# Reviewing a nanobody against a GldM C-terminal domain protein

The starting design is a 114-residue nanobody with no reliably modelled position on its target, a gliding motility-associated protein GldM C-terminal domain-containing protein from unclassified Bacteroidota. All structures and effects here come from computational prediction, and none has been confirmed by experiment.

Target sequence: MPNIKWSILIFVCLFGRITNAQVKLHADSSYVQDGALVLSFTLSNKTSFDKTVLMDSRKTLYQINSSGLDSIMHQNAPQNVILFMDKNGIIEEETERCDDQLPQINERKLNRGDKYLLNFETRCLSESVLKQLNSGKRLRYKMYILYIENGIIHSVETPLIKLRVTKPAFH

Starting nanobody: QVQLVETGGGLVQPGGSLRLSCTASGFTITNRAMTWYRQAPGKQRELVAVIITIVDSTNYTDSVRGRFTISRDNTKNMVYLQMNSLKPEDTAVYYCNVPNYRSWGQGTQVTVSS

Predicted structure:
């Protein structure tokens, strides 16, 4: 069993080695609507097993910095978070929370071979991220889903993604 | 306002037992991850146990597995930590919390000494 101390990489390495198959997270699209950044992802169960996992069922993403990401991995609890980067690296600016929404954790079935479309709104983005979104500067991000299967926390993440904001048409 | 209040600490001999309680207010513990942490003098706060309250899924740090049991009572909005076979290394202030909540209660002192 993994020892929950300081390293996110320890959890990822221990889970993925034997099956050569995994749960994957793919970034699909992004746009701004009503002052919120909306992101779409596909979660794929590429393993040969049906899974029941515990996931944060909210449709919101919170911006996180490096120390915050390490802290939530240490908490061993499901959450959905996003980390932004610019030309200077990871945006470490602390965010003020607009509300104190706690994760809501529910069971989710991930049937073998299936794909699941996930849509998220980001909340309480830092001033630096908002400024760069509004000016069209090159932002990049990684999105993380932390979930529990059989009492073990797992992390699935996107690669580093170049954020492409498409202005919304009339709805 | 979210509050978490820890009680039940005390002085106990090695091999003894204690039961800690965490009373939550300002939110319900249902459909949450609820956690116990501890902080020994001069050390960083470390995770002890977690419970996912919708299904009673539990996990523990290796040093307490098999000795400590996290549980909950949704009706009373409380989380518990039953600590058995206590060792001097378990001496710490114990805190309960919930993910993404940055405030900590005062904790409850557990001292294991002969």
């Amino acid at each position: 069993m993994p020892n929950i101390k300081w390293s996110i990489l320890i959890f990822v390495c221990l889970f993925g080695r034997i099956t050569n198959a995994q749960v994957k997270l793919h970034a699909d699209s992004s746009y701004v609507q009503d002052g919120a950044l909306v992101l779409s992802f596909t979660l794929s169960n590429k393993t040969s097993f049906d899974k029941t996992v515990l996931m944060d069922s909210r449709k919101t993403l919170y911006q996180i910095n490096s120390s915050g990401l390490d802290s939530i991995m240490h908490q061993n609890a499901p959450q959905n978070v996003i980390l932004f980067m610019d030309k200077n690296g990871i945006i470490e600016e602390e965010t003020e929370r607009c509300d104190d929404q706690l994760p809501q954790i529910n069971e989710r079935k991930l049937n073998r071979g299936d794909k699941y479309l996930l849509n998220f709104e980001t909340r309480c983005l830092s001033e630096s991220v908002l400024k760069q979104l509004n000016s069209g500067k090159r932002l990049r991000y990684k999105m993380y889903i932390l979930y529990i299967e059989n009492g073990i926390i797992h992390s699935v993440e996107t690669p580093l993604i170049k954020l492409r904001v498409t202005k919304p048409a009339f709805h | 306002q979210v509050q978490l209040v820890e009680t039940g600490g005390g002085l106990v001999q090695p091999g003894g037992s204690l039961r800690l309680s965490c009373t939550a207010s300002g939110f319900t513990i249902t459909n949450r991850a609820m956690t116990w942490y501890r902080q020994a003098p001069g050390k960083q706060r470390e995770l002890v146990a977690v419970i996912i309250t919708i299904v009673d899924s539990t996990n523990y740090t290796d040093s307490v597995r098999g000795r400590f049991t996290i549980s909950r009572d949704n009706t009373k909005n409380m989380v518990y930590l039953q600590m058995n076979s206590l060792k001097p290394e378990d001496t710490a202030v114990y805190y309960c919390n919930v993910p993404n909540y940055r405030s900590w209660g005062q904790g409850t002192q557990v001292t294991v000494s002969s």

Numbering runs sequentially along each chain and follows no antibody scheme. Substitutions are always in the binder, and target residues are labeled as such. Each variant is built on and compared with the template, the best design so far.

## CDR1 and CDR2

N31->L in CDR1 and I54->T in CDR2 replace residues with no established contacts. The pair is predicted to weaken binding. The placement stays uncertain, so no contact explains the result.

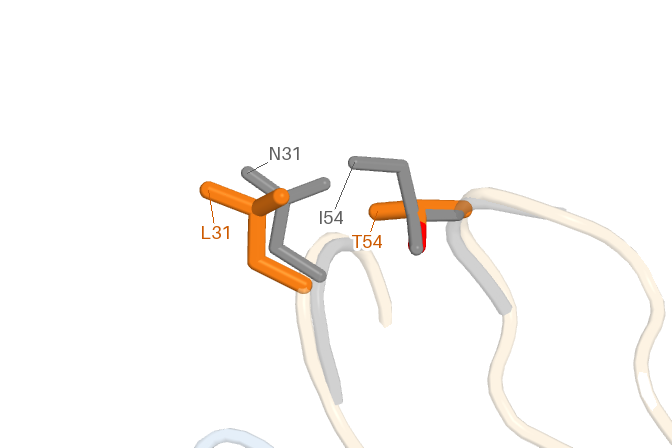
N31->L and I54->T, with the old binder overlaid on the new pose and no target residue near enough to draw; close-ups show old side chains in gray, new ones in orange and target residues in blue. Each close-up shows one of several predicted models, with close polar atoms joined by dashes; the text counts only contacts that most of the models share.

I52->N and V55->S make two hydrophobic CDR2 residues polar, neither with a known partner. This is computed to be unfavorable, and the binder remains unplaced.

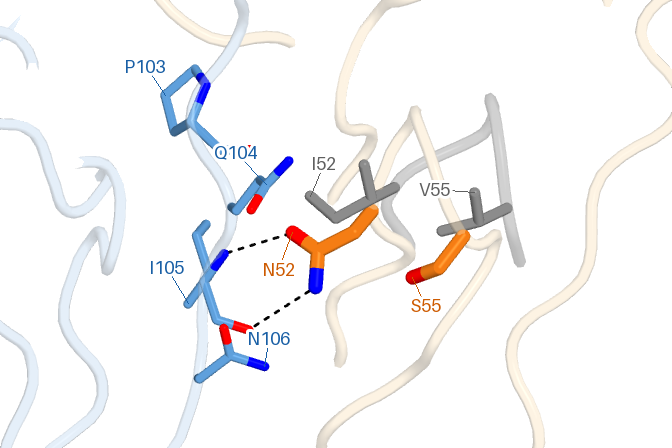
I52->N and V55->S near target P103, Q104, I105 and N106, with the old binder overlaid on the new pose.

V50->I and I52->L keep CDR2 hydrophobic while reshaping side chains whose contacts are unknown. Binding is predicted to weaken, again without a dependable pose.

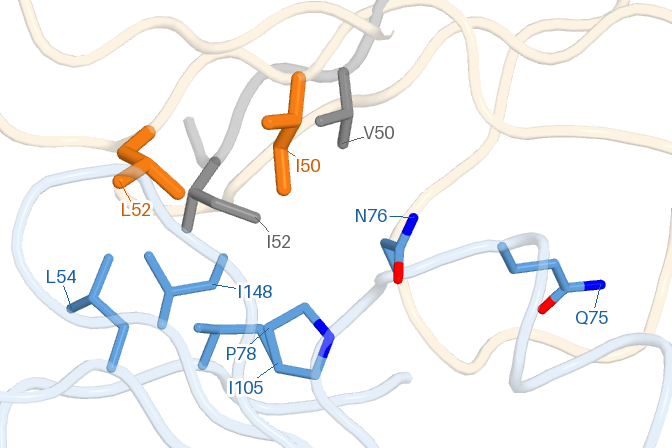
V50->I and I52->L near target L54, Q75, P78 and I105.

## CDR3 and the neighboring loops

S57->D adds a negative charge to CDR2, and N100->S shortens a polar side chain in CDR3. Neither original has an assigned contact. The variant is computed to be unfavorable, and its position is unresolved.

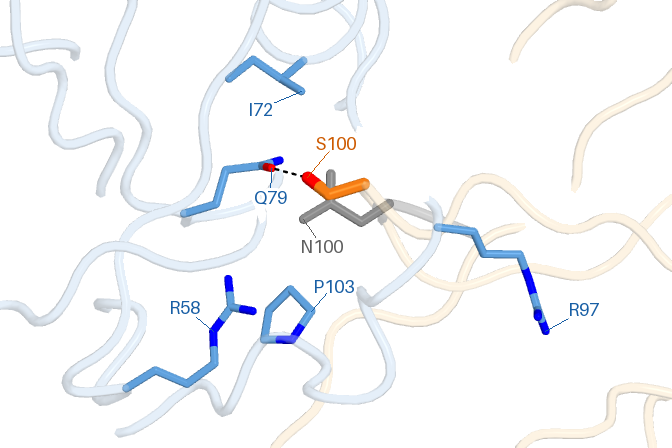
N100->S near target R58, Q79, R97 and P103.

I52->F and R102->Y put aromatic rings at two sites with no defined partners. Together they are predicted to weaken binding, and no clear interface emerges.

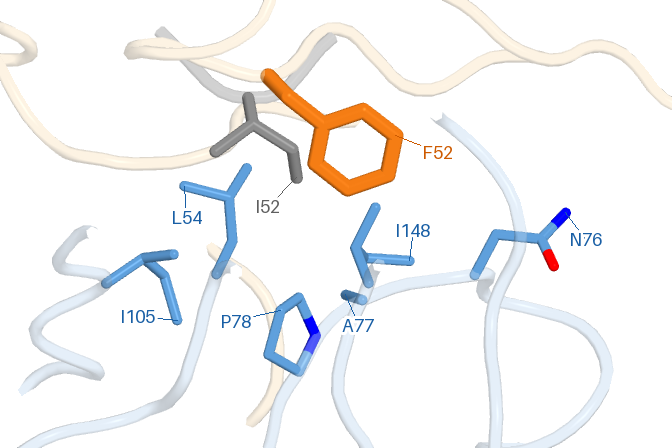
I52->F near target L54, A77, P78 and I105.

N100->Y alone exchanges a small amide, still without known contacts, for a bulky ring. The substitution is computed to be unfavorable, though the uncertain pose hides why.

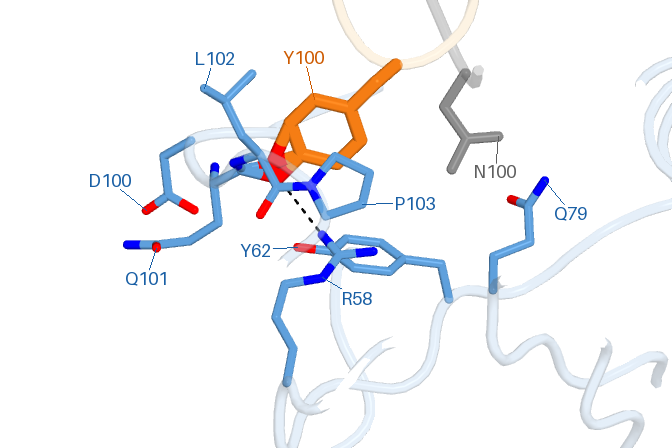
N100->Y near target R58, Y62, Q79 and L102.

N31->F, V50->T, T58->A and N100->Q alter residues of unknown role in all three loops. Weaker binding is predicted, with no trustworthy structure to interpret.

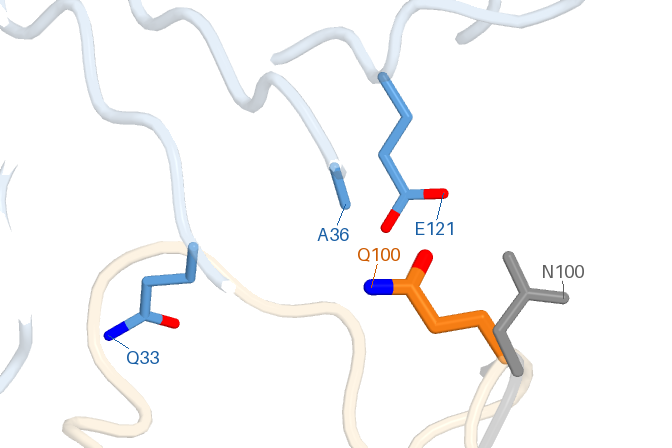
N100->Q near target Q33, A36 and E121, with the old binder overlaid on the new pose.

F27->A, N31->S, N100->T and Y101->I remove two aromatic rings and two amides, none with established contacts. The set is computed to be unfavorable and leaves the binder unplaced.

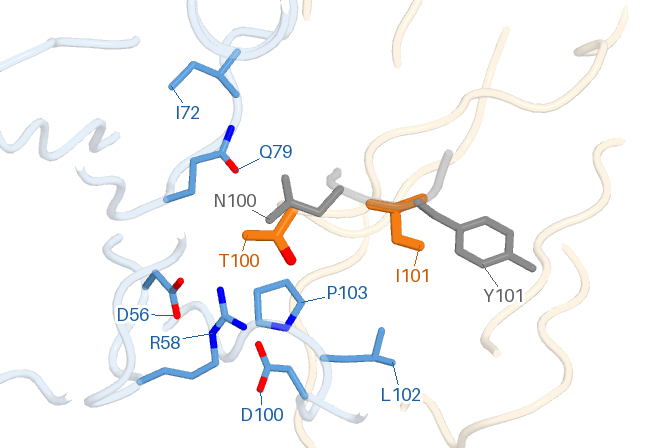
N100->T and Y101->I near target R58, Q79, L102 and P103.

I52->L and S57->F add hydrophobic bulk to CDR2, where the old residues have no known partners. The pair is predicted to weaken binding, and the pose remains in doubt.

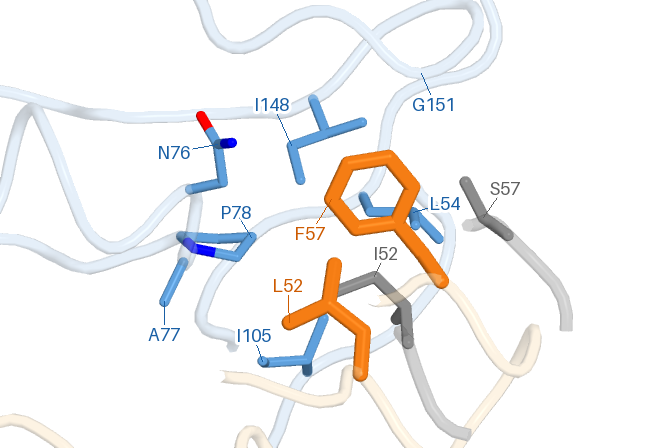
I52->L and S57->F near target L54, P78, I148 and G151.

P99->L replaces a CDR3 proline that has no assigned contact. It is predicted to strengthen binding greatly and becomes the template, now with a well-defined pose. L99 itself only grazes target Q75, A77, P78, Q79 and P103. Proline restricts the backbone and lacks an amide hydrogen, so removing it may let CDR3 adopt a shape that fits the target.

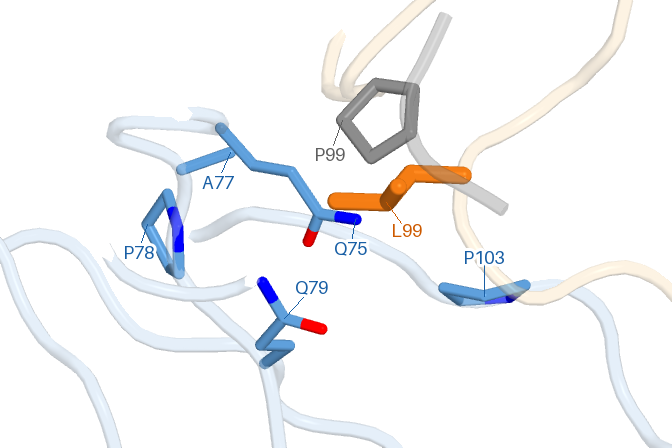
P99->L near target Q75, A77, P78, Q79 and P103.

## The loops around target P78 and L102

V50->P, I52->V, Y101->F and R102->T come as a set. In the template, V50 rests on target Q75, I52 on target A77, P78 and I105, and Y101 on target L102. R102 hydrogen-bonds to target T95 and the backbone of target Q63. The set is computed to be strongly unfavorable, and the defined pose disappears. Proline may distort the CDR2 strand, and threonine is probably too short to replace arginine's bonds, but neither is tested alone.

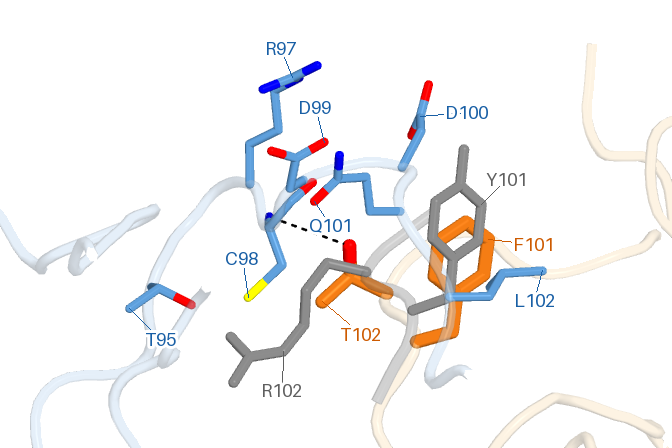
R102->T and Y101->F near target T95, R97, D100 and L102.

The next variant combines F27->V, R32->F, A33->P and L99->I. F27 and R32 both lie against target L102, and R32 also bonds to the backbone of target P103 while sitting near the like-charged target R58. A33 brushes target A77 and I105, and L99 has its light contacts around target P78. Binding is predicted to weaken sharply, and the placement is lost. Reduced CDR1 packing, a new proline or isoleucine's branching near the backbone could each contribute.

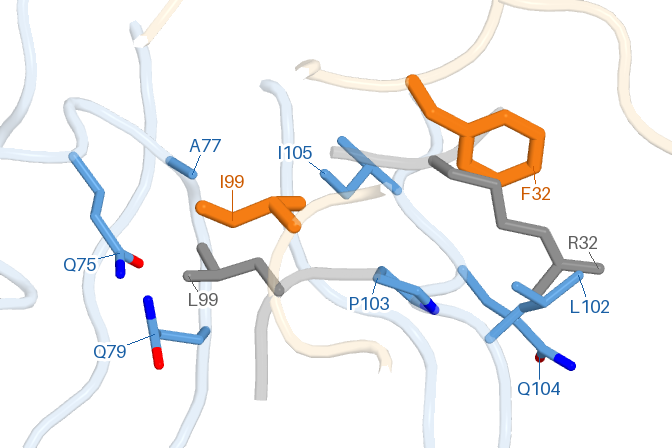
R32->F and L99->I near target Q75, Q79, L102 and P103.

L99->F and Y101->P replace the leucine that skims target Q75 to P103 and the tyrosine that covers target L102. This is computed to be highly unfavorable, with no reliable pose. Proline may constrain CDR3 again, or phenylalanine may be too large for position 99.

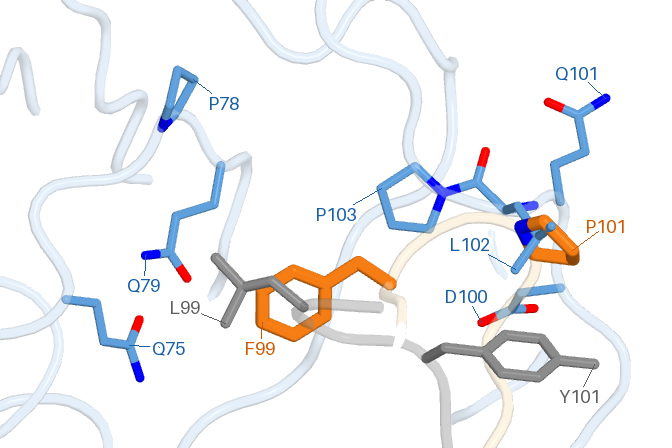
L99->F and Y101->P near target Q75, Q79, L102 and P103, with the variant overlaid on the earlier design's pose.

## Polar contacts and the CDR2 surface

N59->D and N100->D turn two amides into acids. N59 bonds to the backbone of target H74 and rests on target N76, while N100 lies against target Y62 and bonds to target Q79. The pair is predicted to weaken binding greatly.

D59 stays on target N76 and bonds to it, but loses target H74. D100 leaves its former partners for salt bridges with target R58 and R97 and a backbone bond to the latter. Elsewhere, binder Y37 bonds to target Q75 and L99 settles on target A77. These gains may not repay the cost of stripping water from the acids and losing asparagine's side-chain hydrogen-bond donors.

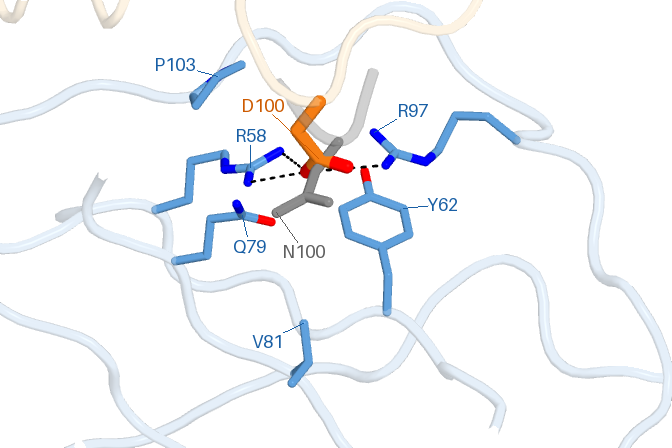
N100->D near target R58, Y62, Q79 and R97.

I52->L and I54->M change the residue lying on target A77, P78 and I105 and the one lying on target L54. The result is computed to be favorable and becomes the template. L52 keeps target A77 and P78, while M54 shifts to target I105. A better fit on this hydrophobic patch is plausible, though the contacts do not show why. I52->L appeared in two unfavorable variants before P99->L, so its value may depend on context.

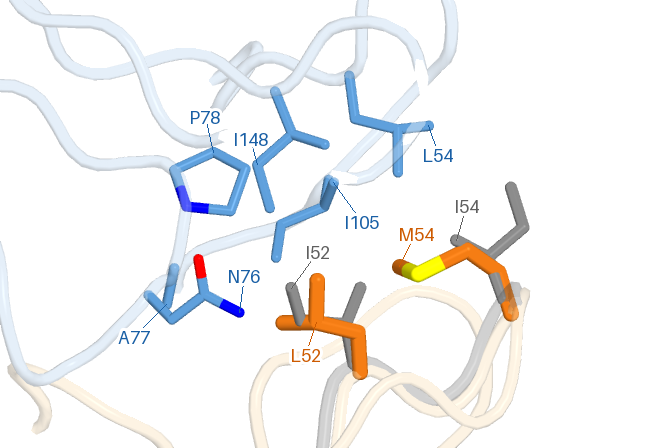
I52->L and I54->M near target L54, A77, P78 and I105.

R32->K, V50->N, M54->I and S57->M follow. R32 contacts target L102 and the backbone of target P103, close to the positive target R58, and M54 rests on target I105. V50 only grazes target Q75 and A77, as S57 does target N76. The combination is predicted to strengthen binding and is carried forward.

K32 lies against target L102 and P103, giving up the backbone bond but also the close approach to target R58. N50 bonds to the backbone of target Q75, the restored I54 spans target L54 and I105, and M57 reaches target I148 and G151. Less repulsion, a new hydrogen bond and wider packing may all help, but their shares cannot be separated.

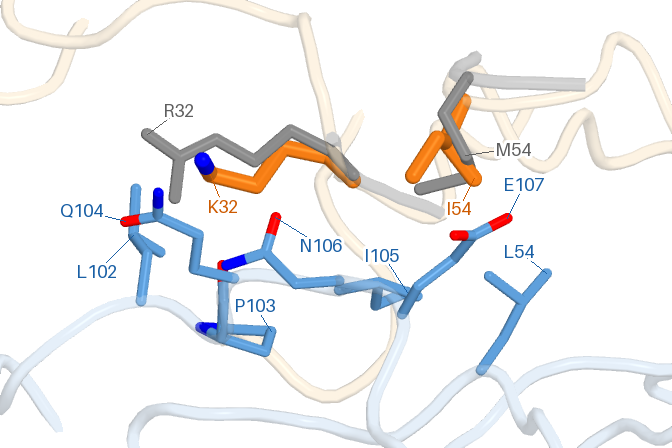
R32->K and M54->I near target L54, L102, P103 and I105.

## CDR3 between target Y62 and P103

Y101->F removes the hydroxyl from the ring on target L102, and S103->M lengthens a residue that brushes target R97 and D99. The pair is computed to be favorable and becomes the template.

F101 lies along target D100, Q101, L102 and P103, while M103 makes only light contact with target R97 and C98. Binder L99 now packs against target Q79, R102 against target Y62, and the N100 backbone bonds to target R58. In exchange, K32 leaves target L102, I54 leaves target I105, and R102 loses a bond to target T95. Better seating of the ring is a likely reason, although Y101->F is never isolated and also appeared in an unfavorable set.

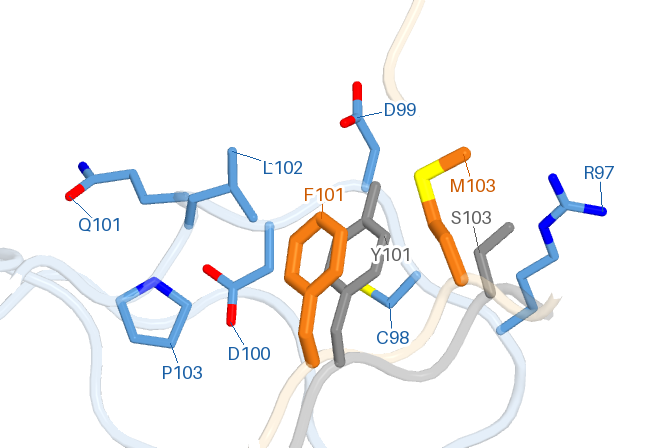
Y101->F and S103->M near target R97, C98, D100, L102 and P103.

T58->V replaces a residue that grazes target N76, and N100->R replaces one that rests on target Y62, bonds to target Q79 and uses its backbone to bond to target R58. Binding is predicted to weaken, so the template stands. V58 remains peripheral. R100 keeps target Y62 and Q79 but loses the backbone bond, and binder V2 leaves target L102 as K32 returns to it. A long, positive side chain may fit poorly near target R58.

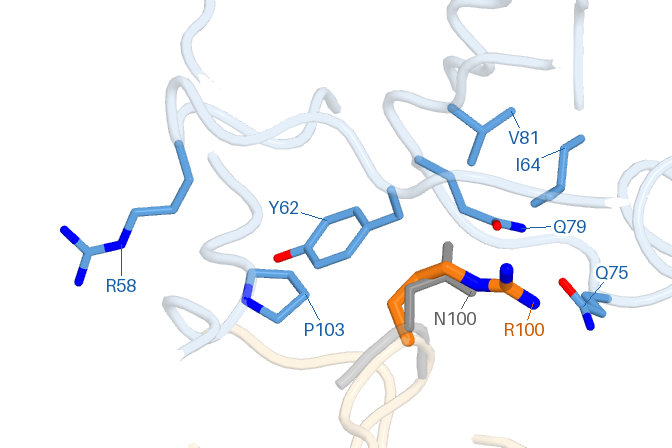
N100->R near target R58, Y62, Q79 and P103.

## The complete interface

The best design carries R32->K, V50->N, I52->L, S57->M, P99->L, Y101->F and S103->M. It has a confidently modelled interface and is predicted to bind far more strongly than the start.

Best design: QVQLVETGGGLVQPGGSLRLSCTASGFTITNKAMTWYRQAPGKQRELVANILTIVDMTNYTDSVRGRFTISRDNTKNMVYLQMNSLKPEDTAVYYCNVLNFRMWGQGTQVTVSS

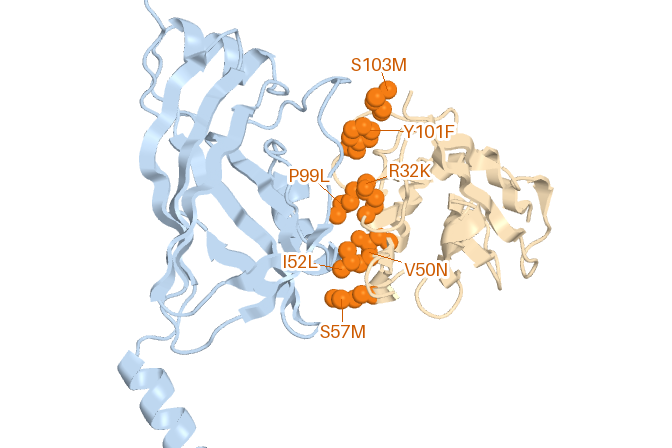
The final complex, with the target in pale blue, the binder in pale orange and side chains that differ from the start as orange spheres.

The predictions favor leucine over proline at binder position 99, against target Q75 and Q79, the only improvement traced to a single substitution. They also favor hydrophobic cover for target L102 and P103, supplied by binder V2, F27, V98 and F101, with K32 alongside. In CDR2, aliphatic side chains at 52, 54 and 55 suit target P78, I105 and L54, and methionine at 57 reaches target I148 and G151.

The favored polar contacts come largely from neutral amides. Binder N31 bonds backbone to backbone with target I105, N50 and N59 bond to the backbone of target Q75 and H74, and N100 engages target R58, Y62 and Q79. Binder R102 supplies the reach to target Q63 and T95.

The predictions argue against new loop prolines, acids at 59 and 100 together, and replacing N100, since every variant that changes it is computed to be unfavorable. Most of these warnings rest on combined substitutions, so they apply more firmly to the combinations than to any one residue.